Student: What surface does the nanobody cover on this DUF2218 domain-containing protein from Maritalea?

Target: MKRSTAIFKTEKGERYLGQLVKHFAHKIDAAYEGDKGYIKFEFGTVNLNADHQGLNMLIDALDQEALDRTKKVTENHLVRFAFREELESLDWEDFSFNA

Starting nanobody: EVQLVESGGGLVQPGGSLRLSCAASGGRIGVQVMGWFRQAPGKEREFVAAIFIIFGTPAYADSVKGRFTISADNSKNTAYLQMNSLKPEDTAVYYCAKIYRGNRKDWGQGTLVTVSS

Here is the predicted structure of the unmutated complex.
């Protein structure tokens, strides 16, 4: 299981959370309530949490290829939704839990 | 640098339970990842559990899934490890860690858990 996190710093975190989930919910298991949500792609899952700093994201994926694919799909859509804020990319941090 | 102090270790019989606490000072547990690791005699330190604080989402080593539960209480600046159905194989020094970007860690001093008849 590979994991990665990112934050999109914005005052509109909850709006982007809803927009992102709604975009996928018609075809994929995706849902949100208030400031929390998820999108379950075939290759990976994105967990979403909006707070005062923005939109926090956590990806769970089985391997590195799936992790990278989930990053790209999530990032590309968010970049397009956030065109007015000039978002270009997200700063993903991968976790490995080595001692 | 945050200082982490573990407590709750001790001697317990197989099948018993213990709750470990990890109190932080000199900084917040915050929005980071908190983890528990353990080191048995003659073995390398190994991952036990972690929690992504913002999401409340835990991760567990396969050897402890279903028996151990990690949690955190930001109001008390403390992380917890509830250990149920303990086995002799769980005997180890348990370390709390605050895990930063790049997998850098602040470590606690450890608390000994002994599971023996």
């Amino acid at each position: 299981m590979k994991r990665s996190t990112a934050i999109f710093k914005t005052e509109k975190g909850e709006r982007y959370l809803g927009q992102l989930v709604k975009h996928f919910a018609h075809k994929i298991d995706a849902a949100y309530e208030g400031d929390k949500g998820y999108i379950k792609f075939e290759f990976g899952t994105v967990n979403l949490n909006a707070d005062h700093q923005g939109l926090n994201m956590l990806i769970d994926a089985l391997d590195q290829e799936a992790l990278d694919r989930t990053k790209k799909v999530t990032e590309n859509h968010l970049v397009r939704f956030a065109f007015r804020e000039e978002l270009e990319s997200l700063d993903w941090e991968d976790f490995s839990f080595n001692a | 640098e945050v200082q982490l102090v573990e407590s709750g270790g001790g001697l317990v019989q197989p099948g018993g339970s213990l709750r470990l606490s990890c109190a932080a000072s000199g900084g917040r547990i915050g929005v980071q990842v908190m983890g528990w690791f353990r080191q048995a005699p003659g073995k390398e330190r190994e991952f036990v559990a972690a929690i992504f604080i913002i999401f409340g989402t835990p991760a567990y080593a396969d050897s402890v899934k279903g028996r151990f539960t990690i949690s955190a209480d930001n109001s008390k600046n403390t992380a917890y490890l509830q250990m149920n159905s303990l086995k002799p194989e769980d005997t180890a020094v348990y370390y709390c860690a605050k895990i930063y970007r790049g997998n850098r860690k602040d470590w606690g001093q450890g608390t000994l858990v002994t599971v023996s008849s």

Tutor: It covers a face of strands and the adjoining C-terminal tail, where target Leu58, Phe95 and Phe97 lie among polar and charged neighbors. Numbering is sequential along each chain, not by an antibody scheme. All structures and substitution effects here are predicted rather than measured. Each mutant is compared with the baseline, the best design so far.

Student: What does p.Phe52Gly do in the binder's CDR2?

Tutor: Predicted affinity falls sharply. Phe52 rests against target Arg3, Thr5, Leu58, Phe95 and Phe97, while glycine keeps no stable contact. The pose shifts, and binder Phe55 loses target Asn47, Leu48 and Asn49. A new backbone hydrogen bond from binder Gly102 to target Asp94 apparently cannot make up for the missing ring.

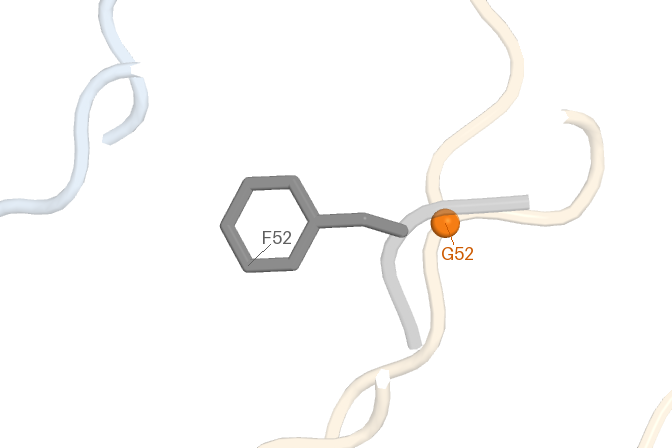
The p.Phe52Gly site, with the old binder overlaid on the new pose, old side chain gray, new residue orange and no target residue (blue in other close-ups) near enough to draw. Here and below, any dashes link polar atoms that lie close in one sampled model; the text goes by what most predictions agree on, which may be fewer bonds.

Student: And p.Thr57Ser, in the same loop?

Tutor: It ranks level with the baseline, which stays. Threonine sits against target Leu58, whereas serine, a methyl group smaller, only grazes Leu58 and Arg3. That loosening seems tolerable.

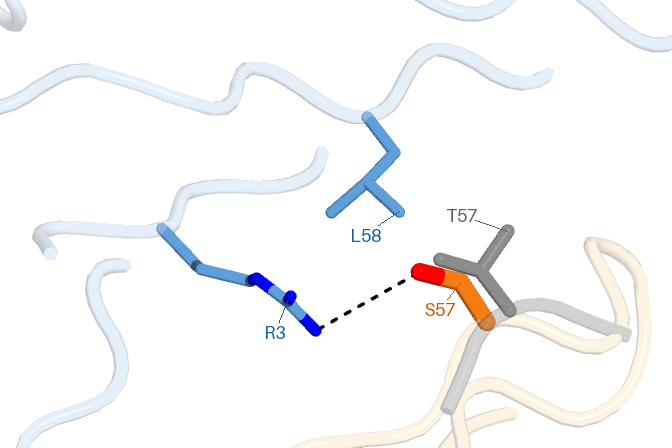
The p.Thr57Ser site with target Arg3 and Leu58.

Student: How does p.Val33Leu fare in CDR1?

Tutor: It is computed to be unfavorable. Both side chains touch target Phe95 and Phe97, so the contacts don't explain the drop. The longer leucine may fit less comfortably against the rings.

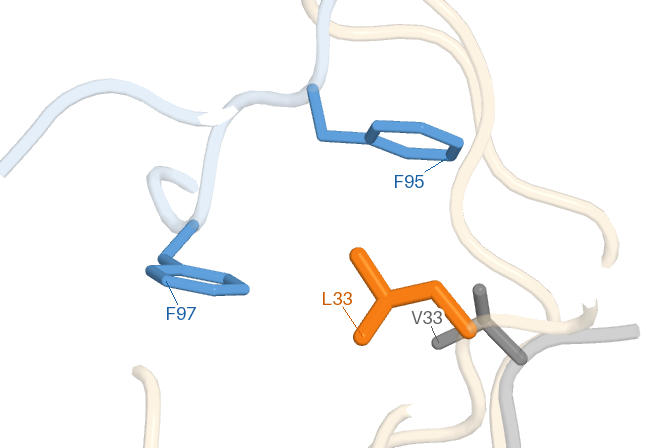
The p.Val33Leu site with target Phe95 and Phe97.

Student: What about p.Phe55Arg in CDR2?

Tutor: Predicted affinity is essentially unchanged, and phenylalanine stays. Its ring lies across target Asn47, Leu48, Asn49, Asn56, Met57 and Leu58, while arginine just brushes Gln53 and Asn56. The pose moves: binder Phe52 loses target Thr5 and Leu58, and binder Thr57 loses Leu58 too. New contacts may compensate, pairing binder Phe47 with target Met1, Thr57's backbone with Arg3, and Arg101 with Phe95.

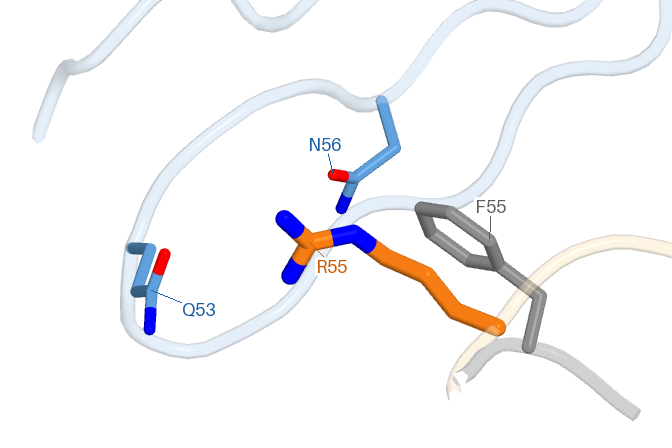
The p.Phe55Arg site with target Gln53 and Asn56, the old binder overlaid on the new pose.

Student: In CDR3, what comes of p.Arg101Tyr?

Tutor: This mutant scores below the baseline. Arginine forms a salt bridge with target Asp91 and leans on Glu93. Tyrosine keeps only the Glu93 contact, so it probably suffers from giving up a charge pair and getting nothing back.

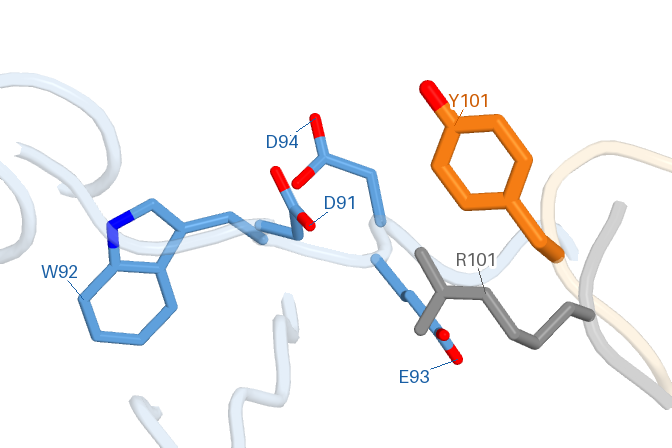
The p.Arg101Tyr site with target Asp91, Trp92, Glu93 and Asp94.

Student: And p.Arg101Val?

Tutor: It also ranks lower. Valine touches target Glu93 but cannot pair with Asp91. A small side chain and a large one share this result, suggesting that the unreplaced salt bridge matters more than size.

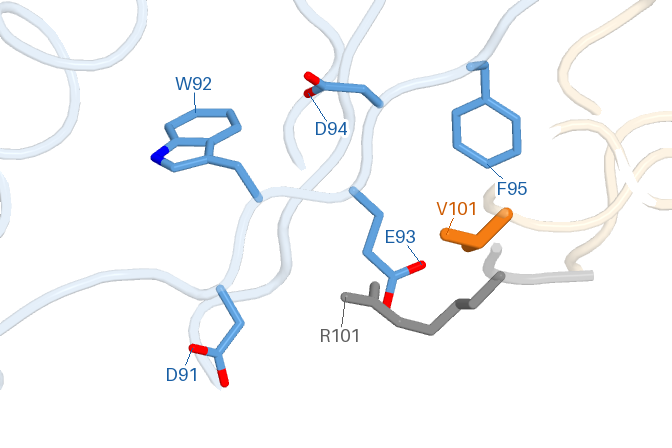
The p.Arg101Val site with target residues Asp91 through Phe95.

Student: Further along CDR3, what does p.Lys105Phe do?

Tutor: It is computed to be neutral, so lysine remains. Lysine's hydrogen bond to the backbone of target Asn98 gives way to ring packing against Asn98 and Ala99, apparently an even trade.

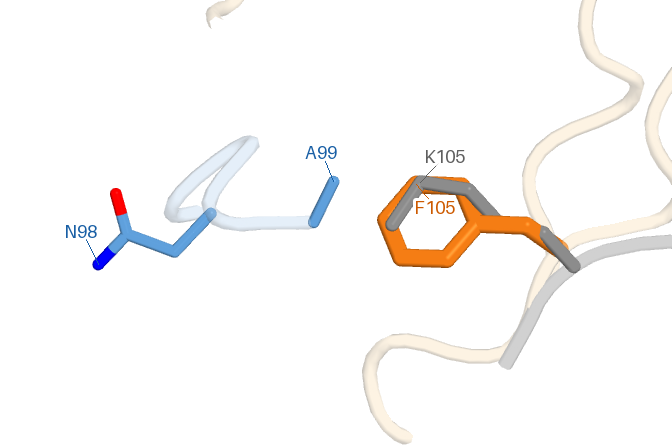
The p.Lys105Phe site with target Asn98 and Ala99.

Student: How about p.Ala59Thr in CDR2?

Tutor: Predicted affinity falls. Alanine nestles against target Phe97. Threonine loses that contact and hydrogen-bonds to target Arg3, while binder Arg101 gains a bond to the backbone of target Asp91. Snug nonpolar contact may be worth more here than added polar bonds, which must compete with water.

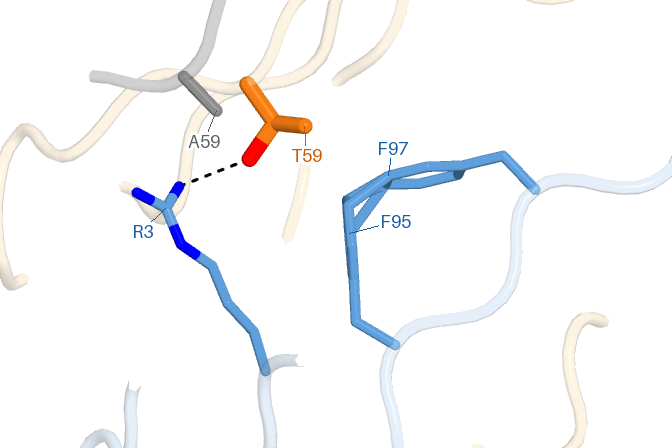
The p.Ala59Thr site with target Arg3, Phe95 and Phe97.

Student: What happens with p.Lys105Arg?

Tutor: The ranking hardly moves, and the baseline stands. Arginine retains the charge and the hydrogen bond to target Asn98's backbone, and adds one to Ser96's backbone, without evident benefit.

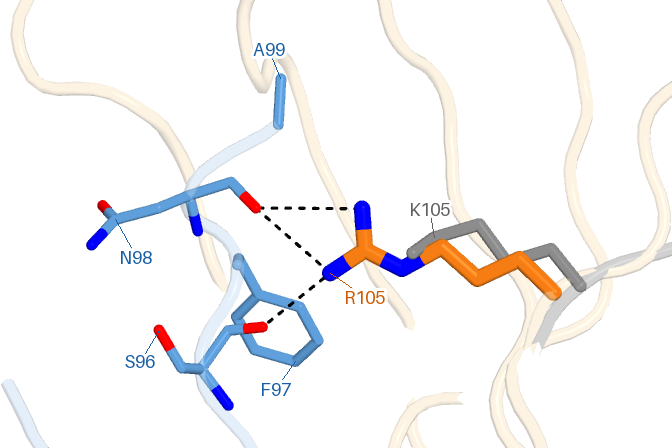
The p.Lys105Arg site with target residues Ser96 through Ala99.

Student: And p.Arg101Pro?

Tutor: It outperforms the baseline in silico and replaces it. The salt bridge to target Asp91 goes, but proline touches target Phe95 as well as Glu93. Next door, binder Gly102 gains backbone-to-backbone hydrogen bonds with target Asp94 and Ser96. Proline restricts its own backbone, so it plausibly holds CDR3 in a shape suited to that pairing, a compensation that tyrosine and valine lack.

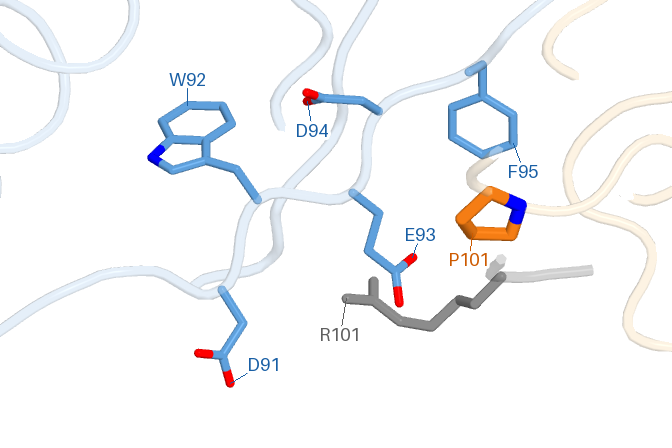
The p.Arg101Pro site with target residues Asp91 through Phe95.

Student: With Pro101 in place, what does p.Asn103Tyr do in CDR3?

Tutor: It scores about even with the new baseline and isn't kept. Asparagine both touches target Ser96 and hydrogen-bonds to it. Tyrosine only touches it, so that bond looks dispensable.

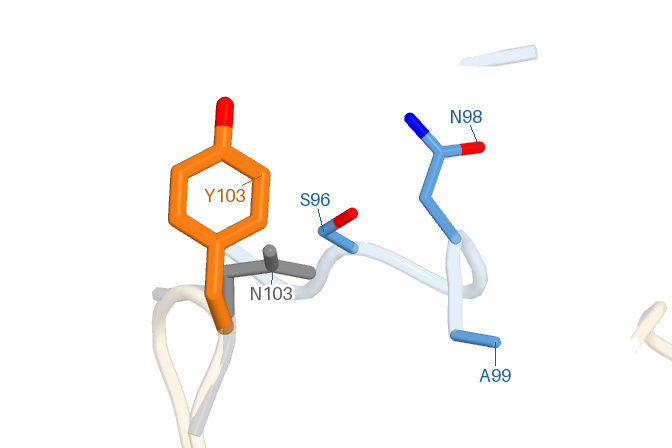
The p.Asn103Tyr site with target Ser96, Asn98 and Ala99.

Student: What about p.Lys105Leu?

Tutor: That substitution is computed to be unfavorable. In this baseline, lysine hydrogen-bonds to the backbone of target Ser96 and Asn98. Leucine only skims Asn98, and binder Asn103 loses its bond to Ser96. Perhaps leucine offers too little packing in exchange, unlike phenylalanine, although that comparison comes from the earlier baseline.

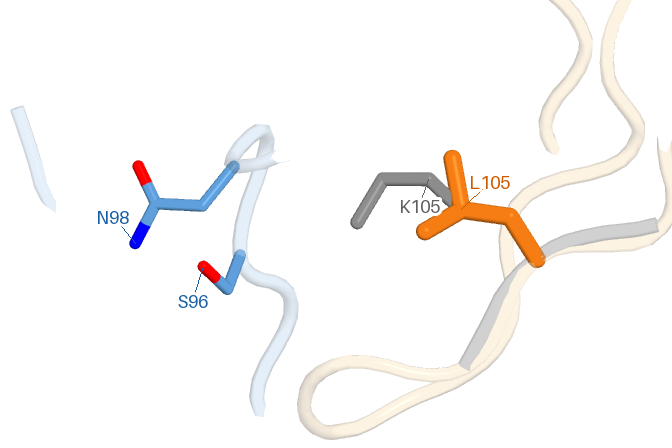
The p.Lys105Leu site with target Ser96 and Asn98.

Student: Back in CDR2, how does p.Phe52Leu fare?

Tutor: It ranks far lower. Leucine still reaches target Arg3 and Leu58 but loses Thr5, Phe95 and Phe97, although binder Thr57 gains a backbone hydrogen bond to target Arg3. Being hydrophobic seems insufficient: the site probably needs a broad ring that can meet the target's own rings.

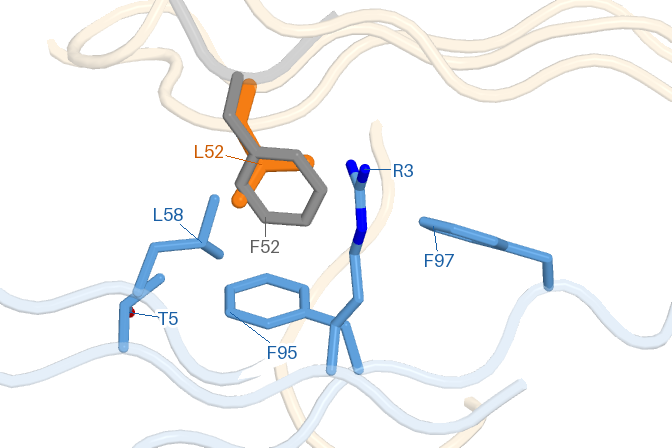
The p.Phe52Leu site with target Arg3, Thr5, Leu58, Phe95 and Phe97.

Student: And p.Phe52Glu?

Tutor: It underperforms heavily in silico. Of phenylalanine's target partners, only Leu58 remains, and binder Thr57's backbone again bonds to target Arg3. Glutamate forms no salt bridge with that arginine, and its charge is likely a poor match for the hydrophobic surroundings.

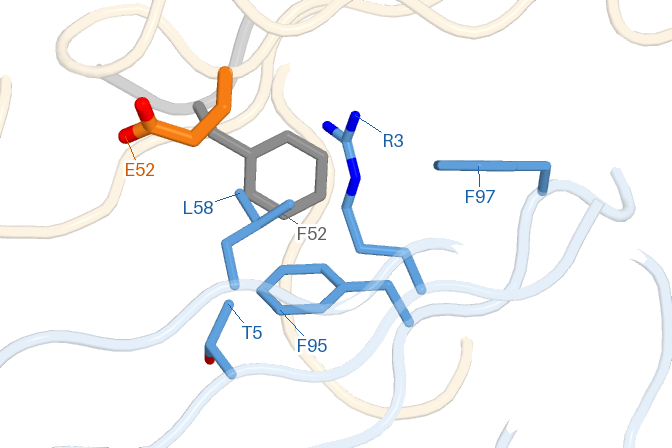
The p.Phe52Glu site with target Arg3, Thr5, Leu58, Phe95 and Phe97.

Student: What is the effect of p.Asn103Asp?

Tutor: Predicted affinity holds steady, so asparagine stays. Aspartate, similar in shape, keeps the hydrogen bond to target Ser96 but not the packing. Together with tyrosine, it suggests a permissive position.

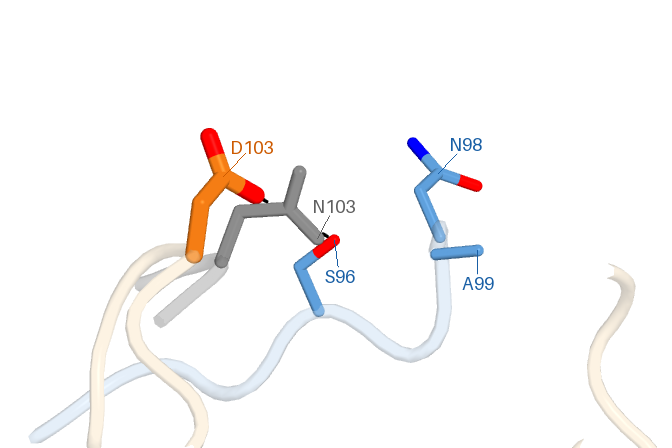
The p.Asn103Asp site with target Ser96, Asn98 and Ala99.

Student: How does p.Thr57Val do?

Tutor: It scores above the baseline and is carried forward. Valine swaps threonine's hydroxyl for a methyl group, keeps target Leu58 and also reaches target Asn47. Since serine makes little difference, the gain may come from placing a fully nonpolar side chain beside the leucine.

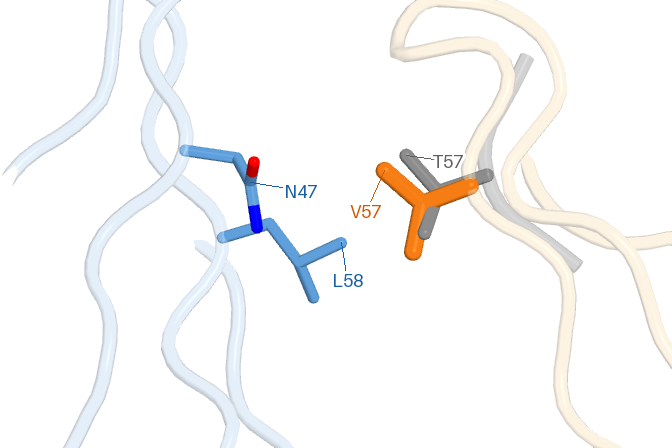
The p.Thr57Val site with target Asn47 and Leu58.

Student: With Val57 added, what about p.Pro101His?

Tutor: This mutant ranks lower, and proline stays. Histidine touches the same target residues, Glu93 and Phe95, so contacts alone can't account for the result. It is consistent with proline helping through backbone rigidity.

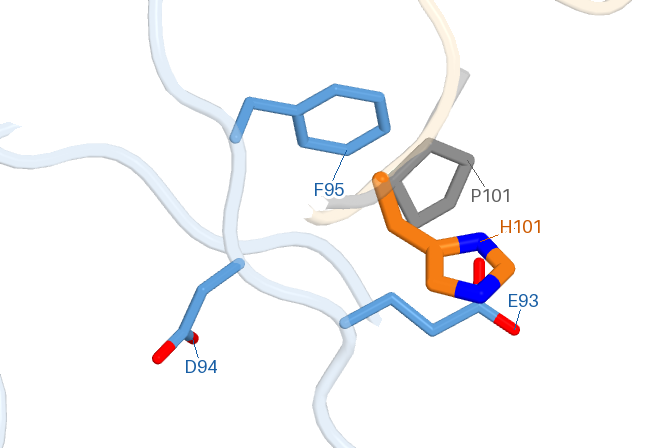
The p.Pro101His site with target Glu93, Asp94 and Phe95.

Student: And p.Val31Arg in CDR1?

Tutor: Predicted affinity rises, making this the baseline. Valine has no lasting contact with the target. The long, positive arginine forms a salt bridge with target Asp51, hydrogen-bonds to Gln53 and Asn56, and lies against Gln53. Engaging this polar patch seems to outweigh binder Val57's loss of contact with target Asn47.

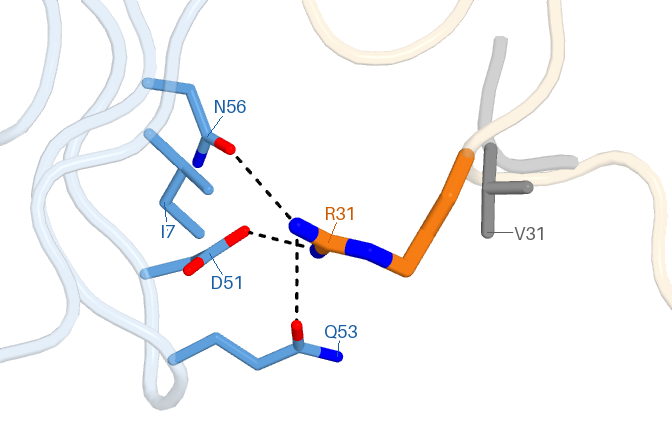
The p.Val31Arg site with target Ile7, Asp51, Gln53 and Asn56.

Student: Which design comes out best overall?

Tutor: The one combining p.Arg101Pro, p.Thr57Val and p.Val31Arg. It ranks far above the starting nanobody, and its interface is predicted with confidence, though real binding is unknown.

Final nanobody: EVQLVESGGGLVQPGGSLRLSCAASGGRIGRQVMGWFRQAPGKEREFVAAIFIIFGVPAYADSVKGRFTISADNSKNTAYLQMNSLKPEDTAVYYCAKIYPGNRKDWGQGTLVTVSS

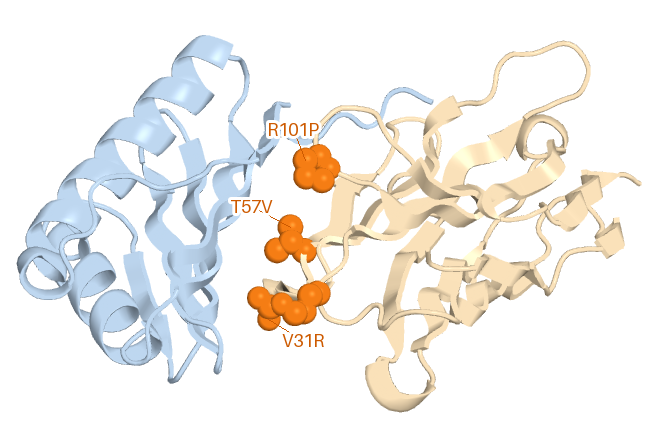
The final complex, with the target pale blue, the binder pale orange and the side chains that differ from the start as orange spheres.

Student: So what does this target want from a binder?

Tutor: The predictions favor an aromatic anchor at binder position 52, spanning target Leu58, Phe95 and Phe97. Around it they favor compact nonpolar side chains: Val33, Ala59, and Val57 beside target Leu58. Binder Phe37, Phe47, Ala50 and Ile99 also enclose target Phe97, though no mutant probes them.

At the edges, they favor binder Arg31 facing target Asp51, Gln53 and Asn56, and Pro101, with Gly102 pairing along the backbone of target Asp94 and Ser96. Binder position 103 is tolerant, and 105 accepts lysine, arginine or phenylalanine. Phe55 covers a broad patch, yet arginine there ranks similarly in a shifted pose.

The choices computed to be unfavorable are glycine, leucine or glutamate at binder position 52 above all, then leucine at 33 or 105, threonine at 59, and tyrosine, valine or histidine at 101.